Designing a Minibinder Against MoaE

This site poses the problem of covering exposed aromatic and aliphatic side chains while satisfying the charged groups and backbone amides among them. The target is molybdenum cofactor biosynthesis protein MoaE from Methanomicrobia, and the binder has 73 residues. All structures and binding outcomes here come from computation, not measurement.

Target sequence: MISVTRDDFDVNAVIDRVRRPDMGALVTFLGVVRDDGIEEMDLEAYEEIATKEMETIRDEAFANYPIEAVEIIHRIGRLRVGENILLIVVGAGHRKEAFSACEYILERIKQSVPIWKKEFGMDGSERWVPGEYPGGDA

Starting binder: MAEEAIYYVLFEIRGERQNAVAEVDEDLTDDEVLDAAAELLGIDPDEKVRALRVIKLKGAKLSPPRAMLGNAQ

Modelled complex:
């Protein structure tokens, strides 16, 4: 399942939904709001494009890796420190392809999914946090 | 007056794919949209950039600034 949502997700419930007898490995990436001296962040997206790009990335992962299942959930909206942002679950017969596909999916999301981050400081200040490109800031 | 629109741009820089949104003139080619977006983003004019996909966003609205690199987690 591919989802862009304001709702939180239950990590264990997603893992159980992916689990099948033909899978020897499930690899999970969980992205969370880090305490970088902020109180909250707001994630904005162009949801139609974000969903379409994540579906394309899932299809690429199935085409390039011998994996059995992929779940991707990305949250948007206002999130506090410690809240979930992104879950990727990859089920595969063996661990090597599950890890490789999960890394591929994560990198492709960072490259092409249109989601932006605004941070809110303890003093009520706001700032957009832009993405980075290679070589601009190593 | 030239009309402006908001574009999603998937592009290549230093061999890696990046995305951005930018508010630029409608009557530009894909490469011109990227060049205008790159200028707004403050990308060094000597950097070689290549458009991979340019999509005009209907109903989209930018919060400031006029261009921003994607920052998905």
């Amino acid at each position: 399942m591919i989802s862009v949502t304001r709702d939180d997700f239950d990590v264990n419930a997603v893992i159980d939904r992916v689990r099948r007898p033909d899978m020897g490995a499930l690899v999970t990436f969980l992205g969370v709001v880090r305490d970088d001296g902020i109180e909250e962040m707001d994630l904005e997206a162009y949801e139609e494009i974000a969903t379409k790009e994540m579906e394309t990335i899932r299809d690429e992962a199935f085409a390039n890796y011998p994996i059995e299942a992929v779940e991707i959930i990305h949250r948007i909206g206002r999130l506090r420190v410690g809240e979930n942002i992104l879950l990727i679950v990859v089920g595969a017969g063996h661990r090597k392809e599950a890890f490789s596909a999960c890394e591929y999916i994560l990198e492709r999301i960072k490259q092409s999914v249109p989601i932006w981050k605004k941070e809110f400081g303890m003093d009520g200040s706001e700032r957009w946090v832009p993405g980075e490109y290679p070589g601009g800031d190593a | 007056m030239a009309e402006e629109a908001i574009y999603y741009v998937l592009f290549e820089i230093r061999g890696e794919r990046q995305n951005a949104v930018a508010e630029v003139d409608e009557d530009l080619t894909d490469d011109e949209v990227l060049d205008a977006a790159a200028e707004l983003l403050g990308i060094d004019p000597d950097e070689k950039v290549r458009a991979l996909r340019v999509i005009k966003l209907k109903g989209a609205k930018l919060s400031p600034p006029r261009a921003m690199l994607g920052n998905a987690q």

Each mutant is compared with the parent sequence, the best design up to that point. Replacements are always in the binder, and the residues they contact belong to the target.

1. I6->M, I43->V and L62->F replace two residues that graze target Y46 and one, I43, that rests on Y133. The mutant is level with the parent by the score and is not kept. M6 and V43 retain the old contacts, while F62 spreads over target E44, Y46, W116 and W128. Touching more surface does not guarantee an advantage.

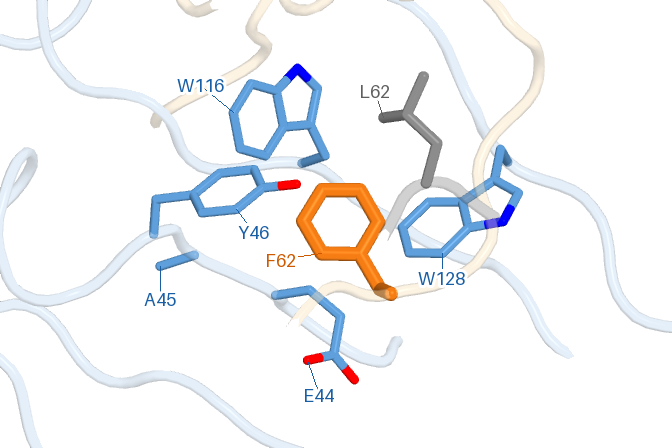
L62->F near target Y46, W116 and W128, with the old binder laid onto the new pose; old side chains are gray, new ones orange and target residues blue. Here and below, any dashes link polar atoms that lie close in one sampled model; only those that persist from model to model count as bonds in the text.

2. Y8->F comes with L57->K. Y8 lies against target I49 and P114 and hydrogen bonds to the S112 backbone, while L57 covers Y46 and I49. This mutant underperforms in silico. No reliable pose emerges, but losing the hydroxyl or putting charge on a hydrophobic patch could be responsible.

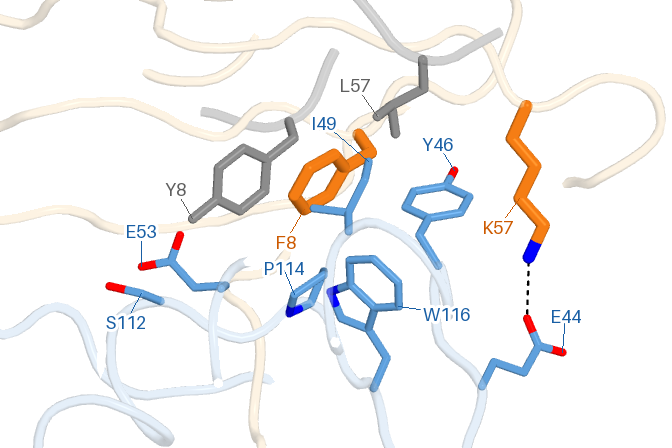
Y8->F and L57->K near target Y46, I49, S112 and P114.

3. N19->S alters a strand residue that hydrogen bonds to the target Q111 backbone and touches S112. L69->W alters one that pairs backbones with G131 and leans on Y133. The pair is inferior by the score, and its placement is uncertain. Serine may be too short to replace the amide, or tryptophan too bulky.

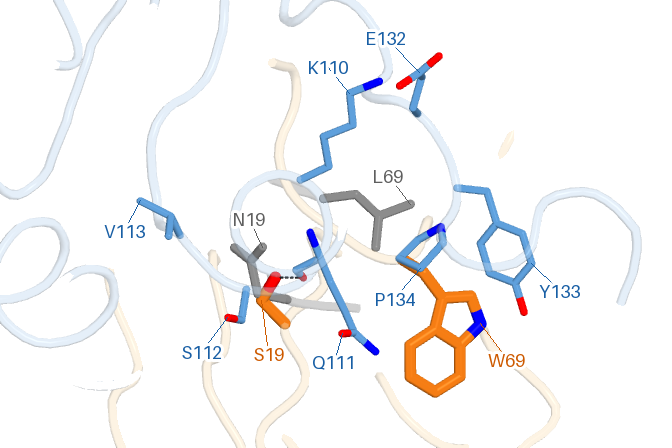
N19->S and L69->W near target Q111, S112 and Y133.

4. Y8->Q, R17->S and I55->V come together. Y8 and, marginally, I55 touch target I49; R17 hydrogen bonds to Q111 and sits against the like-charged R108. In silico the mutant underperforms severely. Without a dependable pose, loss of the Y8 ring is only one plausible cause.

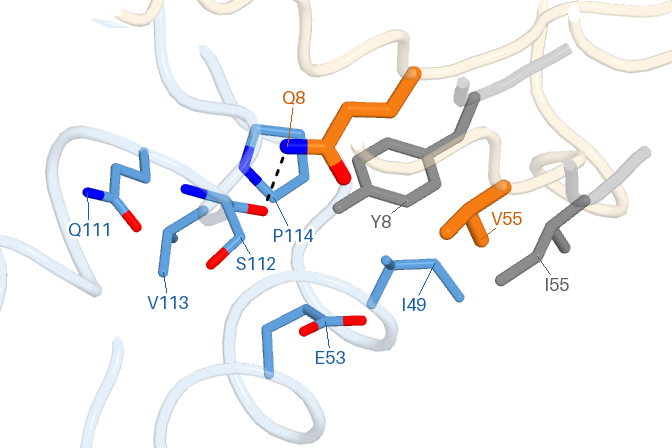
Y8->Q and I55->V near target I49, S112 and P114.

5. L10->E and L57->R put charges in place of leucines that contact target S112 and the Y46/I49 patch, respectively. The result is inferior by the score, with no trustworthy pose. Shedding water from either charge may cost more than these surfaces repay.

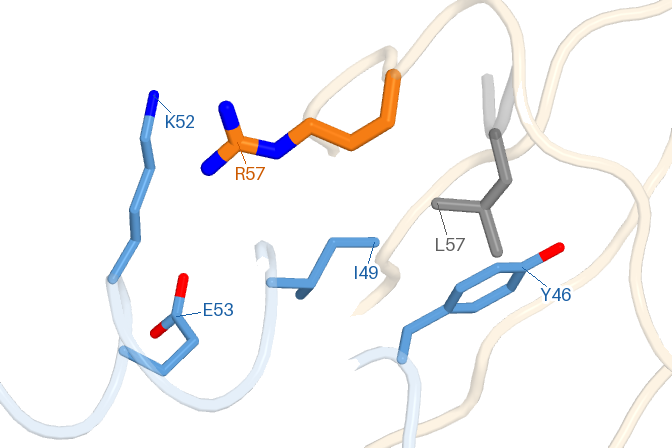
L57->R near target Y46, I49, K52 and E53.

6. I13->L and Q18->Y change two residues resting on target Y133. A72->P changes one that touches I109 and pairs backbones with I115. The mutant performs about like the parent in silico, so the parent stays. Y18 adds target P134; P72 adds K110 but, lacking an amide hydrogen, loses the I115 bond. Gains and losses may cancel.

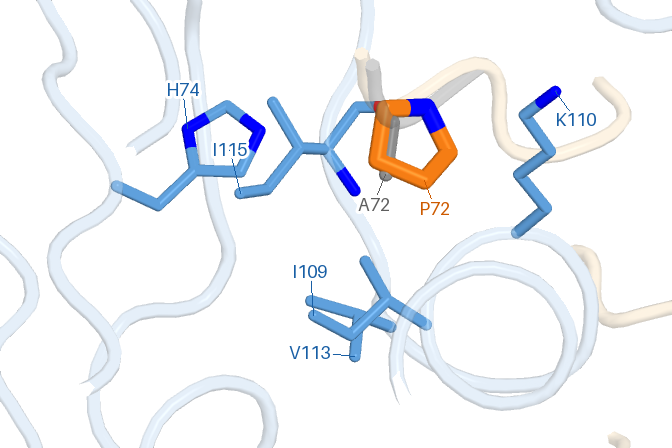
A72->P near target I109, K110 and I115.

7. R53->S removes the side chain that forms a salt bridge with target E53, and A72->R enlarges the residue beside I109. By the score, this mutant is inferior. Its binding mode is unresolved, though a lost charge pair and crowding are both reasonable suspects.

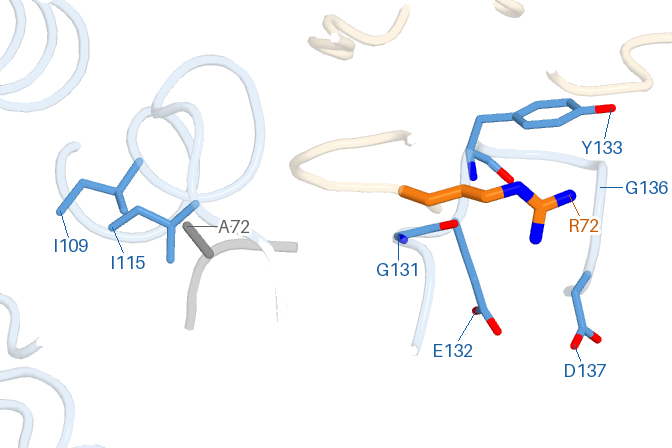
A72->R near target I109, I115 and Y133, with the mutant laid onto the parent's pose.

8. E16->P affects a strand residue touching target P134, and S63->E a loop residue touching W128. The mutant underperforms in silico and cannot be placed with confidence. Proline may disturb the binder's strand, or the new carboxylate may be repelled by nearby target E44.

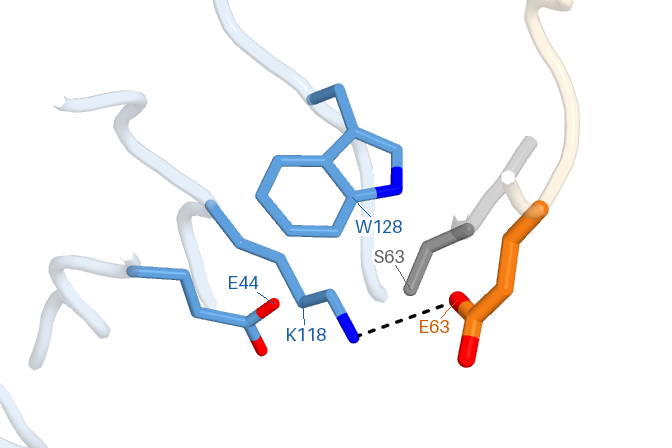
S63->E near target E44, K118 and W128.

9. The next replacements are R53->K, L62->K and M68->I. R53 pairs with target E53, L62 brushes Y46, and M68 lies on W116 and W128. This mutant is superior by the score and becomes the parent sequence. K53 preserves the salt bridge, K62 settles against target Y46, and I68 adds P130 to the two tryptophans. Branched isoleucine plausibly suits a strand facing aromatic rings, but its contribution is not isolated.

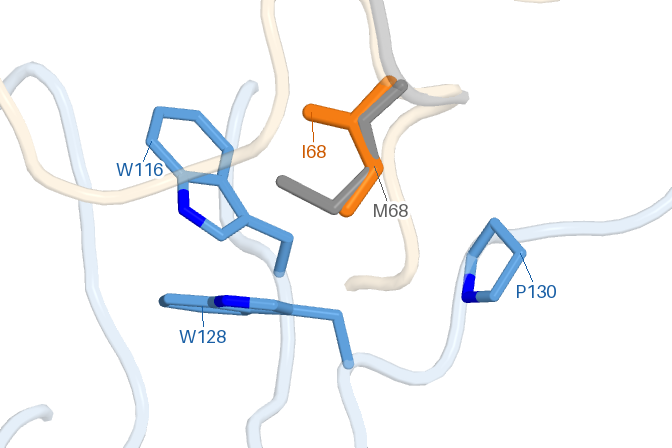
M68->I near target W116, W128 and P130.

10. Q18->A trims a contact with target Y133. N71->Q lengthens a residue that hydrogen bonds to the I115 and V129 backbones and touches K117, P130 and G131. The mutant outperforms its parent in silico, and both replacements are carried forward. Q71 keeps both bonds and now lies along target W116, K117, V129 and G131, while A18 makes little contact. The longer amide may fit better, even though binder L69 loses its backbone bond to target G131.

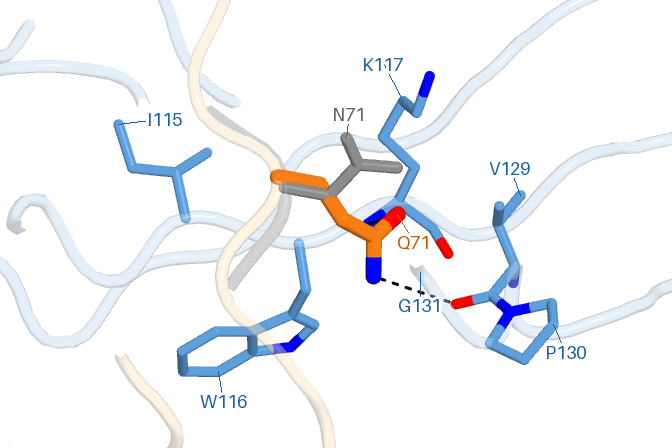
N71->Q near target I115, W116, K117 and V129.

11. I13->L, L69->H and Q73->Y are combined. I13 touches target Y133 and P134, and L69 spans G131 to Y133. Q73 contacts I85 and L86 and bonds through its backbone to H74. The mutant is greatly inferior by the score. L13 and H69 keep the same partners, while Y73 leaves target I85 and reaches L106, I109 and K110. Contacts with target Y46, W128 and G135 disappear elsewhere, so the ring may be displacing the binder, although histidine could also be at fault.

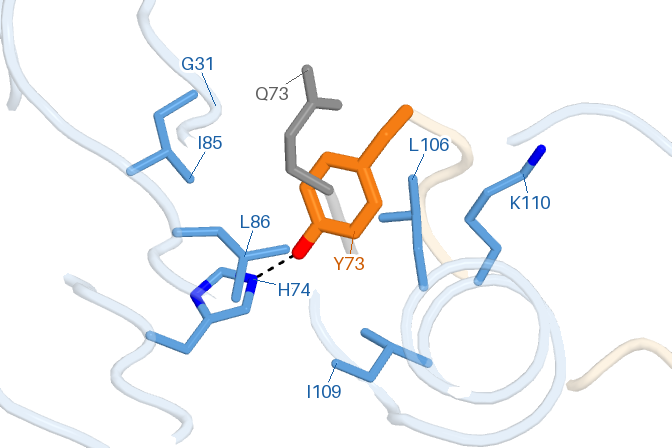
Q73->Y near target H74, I85, L106 and I109.

12. A60->L, I68->R and G70->L come next. A60 has no persistent contact, I68 covers target W116 and W128, and G70 skims K110, V113 and I115. The mutant underperforms by a wide margin in silico, leaving no credible pose. Arginine may suit this tryptophan patch poorly, and position 70 may lack room for a side chain.

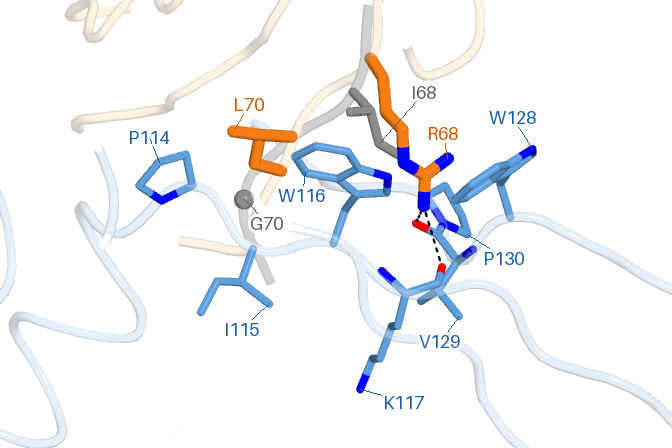
I68->R and G70->L near target I115, W116 and W128.

13. R17->T, L57->I and A72->I introduce beta-branched residues. R17 touches target Q111, L57 covers Y46 and I49, and A72 nestles against I109, V113 and I115, pairing backbones with the last. The parent remains superior by the score. T17 and I57 keep their packing partners, but I72 loses the backbone bond and only grazes target K110. Isoleucine is probably too large for alanine's niche.

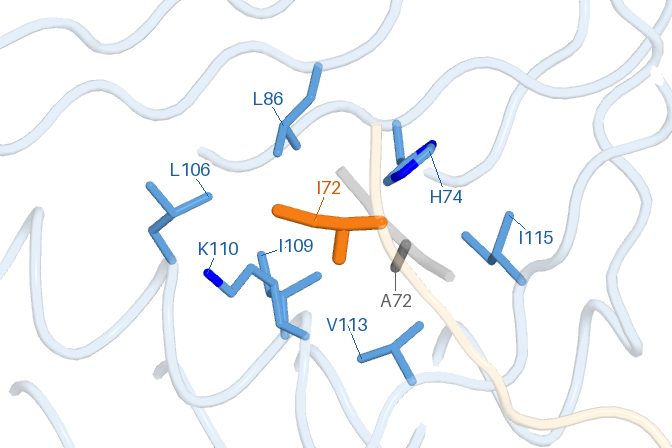
A72->I near target I109, K110, V113 and I115.

14. K53->Y replaces the salt-bridge partner of target E53, and S63->F a residue just within reach of W128. Performance in silico is far inferior. Y53 still hydrogen bonds to target E53 and F63 meets W128, but binder K58 loses a backbone bond to target Y46. A neutral hydrogen bond may be a poor substitute for the charge pair.

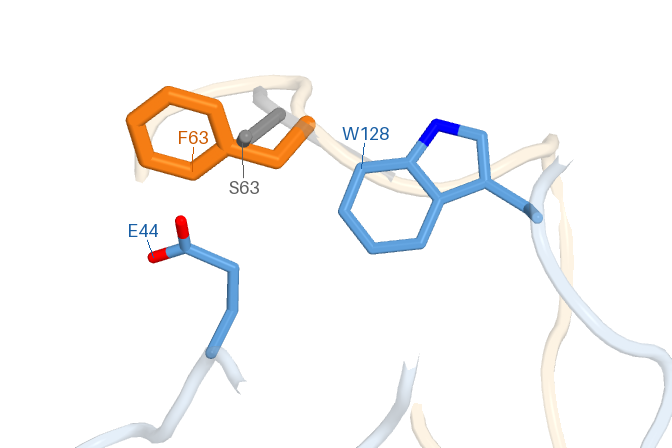
S63->F near target E44 and W128.

15. A18->K extends a residue lightly touching target Q111 and P134, while K53->N again changes the partner of target E53. The mutant underperforms in silico. K18 bonds to the target E132 backbone and contacts Y133, but N53 finds no lasting partner, and binder Q71 loses its bond to target V129. These losses probably outweigh the gains.

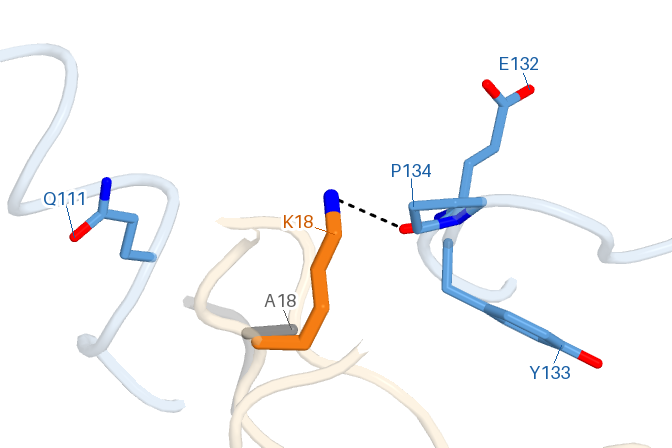
A18->K near target Q111, E132, Y133 and P134.

16. R17->W changes the residue touching target Q111 near R108. Q73->M changes the terminal residue against I85 and L86. The mutant is superior by the score and is kept. W17 lies on target R108 and Q111, plausibly trading charge repulsion for a cation-pi contact. M73 keeps the backbone bond to target H74 and fits against G31 and I85, where a flexible nonpolar chain may suit. Either replacement could supply the gain.

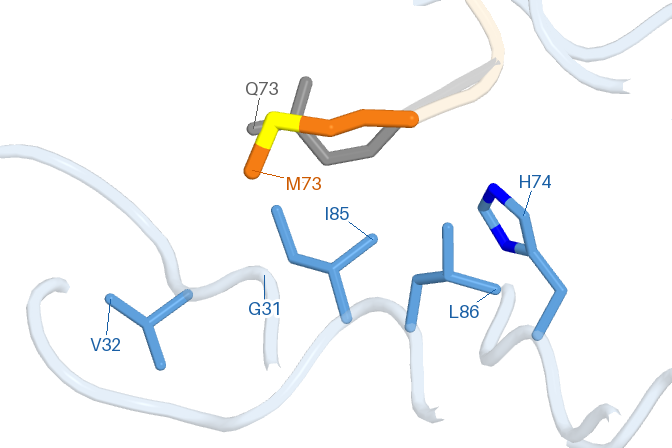
Q73->M near target G31, H74, I85 and L86.

Mutant 16 is the best design overall, far superior to the start by the score and with a confidently predicted interface. It carries R17->W, Q18->A, R53->K, L62->K, M68->I, N71->Q and Q73->M.

Final binder: MAEEAIYYVLFEIRGEWANAVAEVDEDLTDDEVLDAAAELLGIDPDEKVRALKVIKLKGAKKSPPRAILGQAM

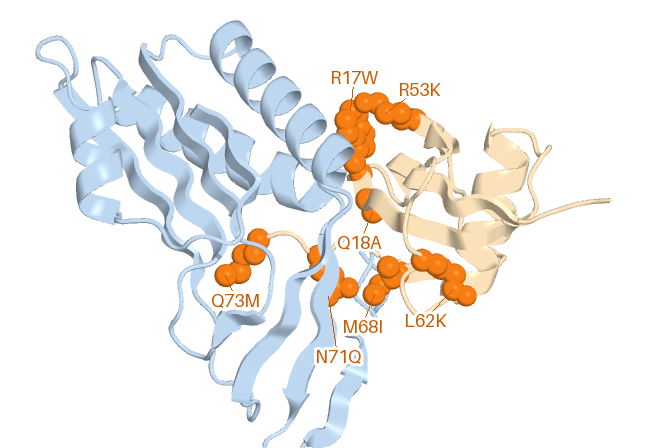
The final complex, with the target pale blue, the binder pale orange and side chains that differ from the start as orange spheres.

Because replacements always came in groups, the preferences at single positions remain inferences. The predictions favor keeping binder Y8 and L57 over target I49, N19 bonded to the target Q111 backbone, and I13 and L69 against target Y133. They favor a positive charge at binder position 53 opposite target E53, tryptophan at 17 against target R108, and an aliphatic residue at 68 on target W116 and W128.

In the binder's tail, they favor glutamine at 71 and a compact residue at 72, both pairing with the target I115 backbone in the final design, followed by flexible methionine at 73. They disfavor neutral residues at 53, charges at 10, 57 and 68, large side chains at 70 and 72, and an aromatic ring at 73.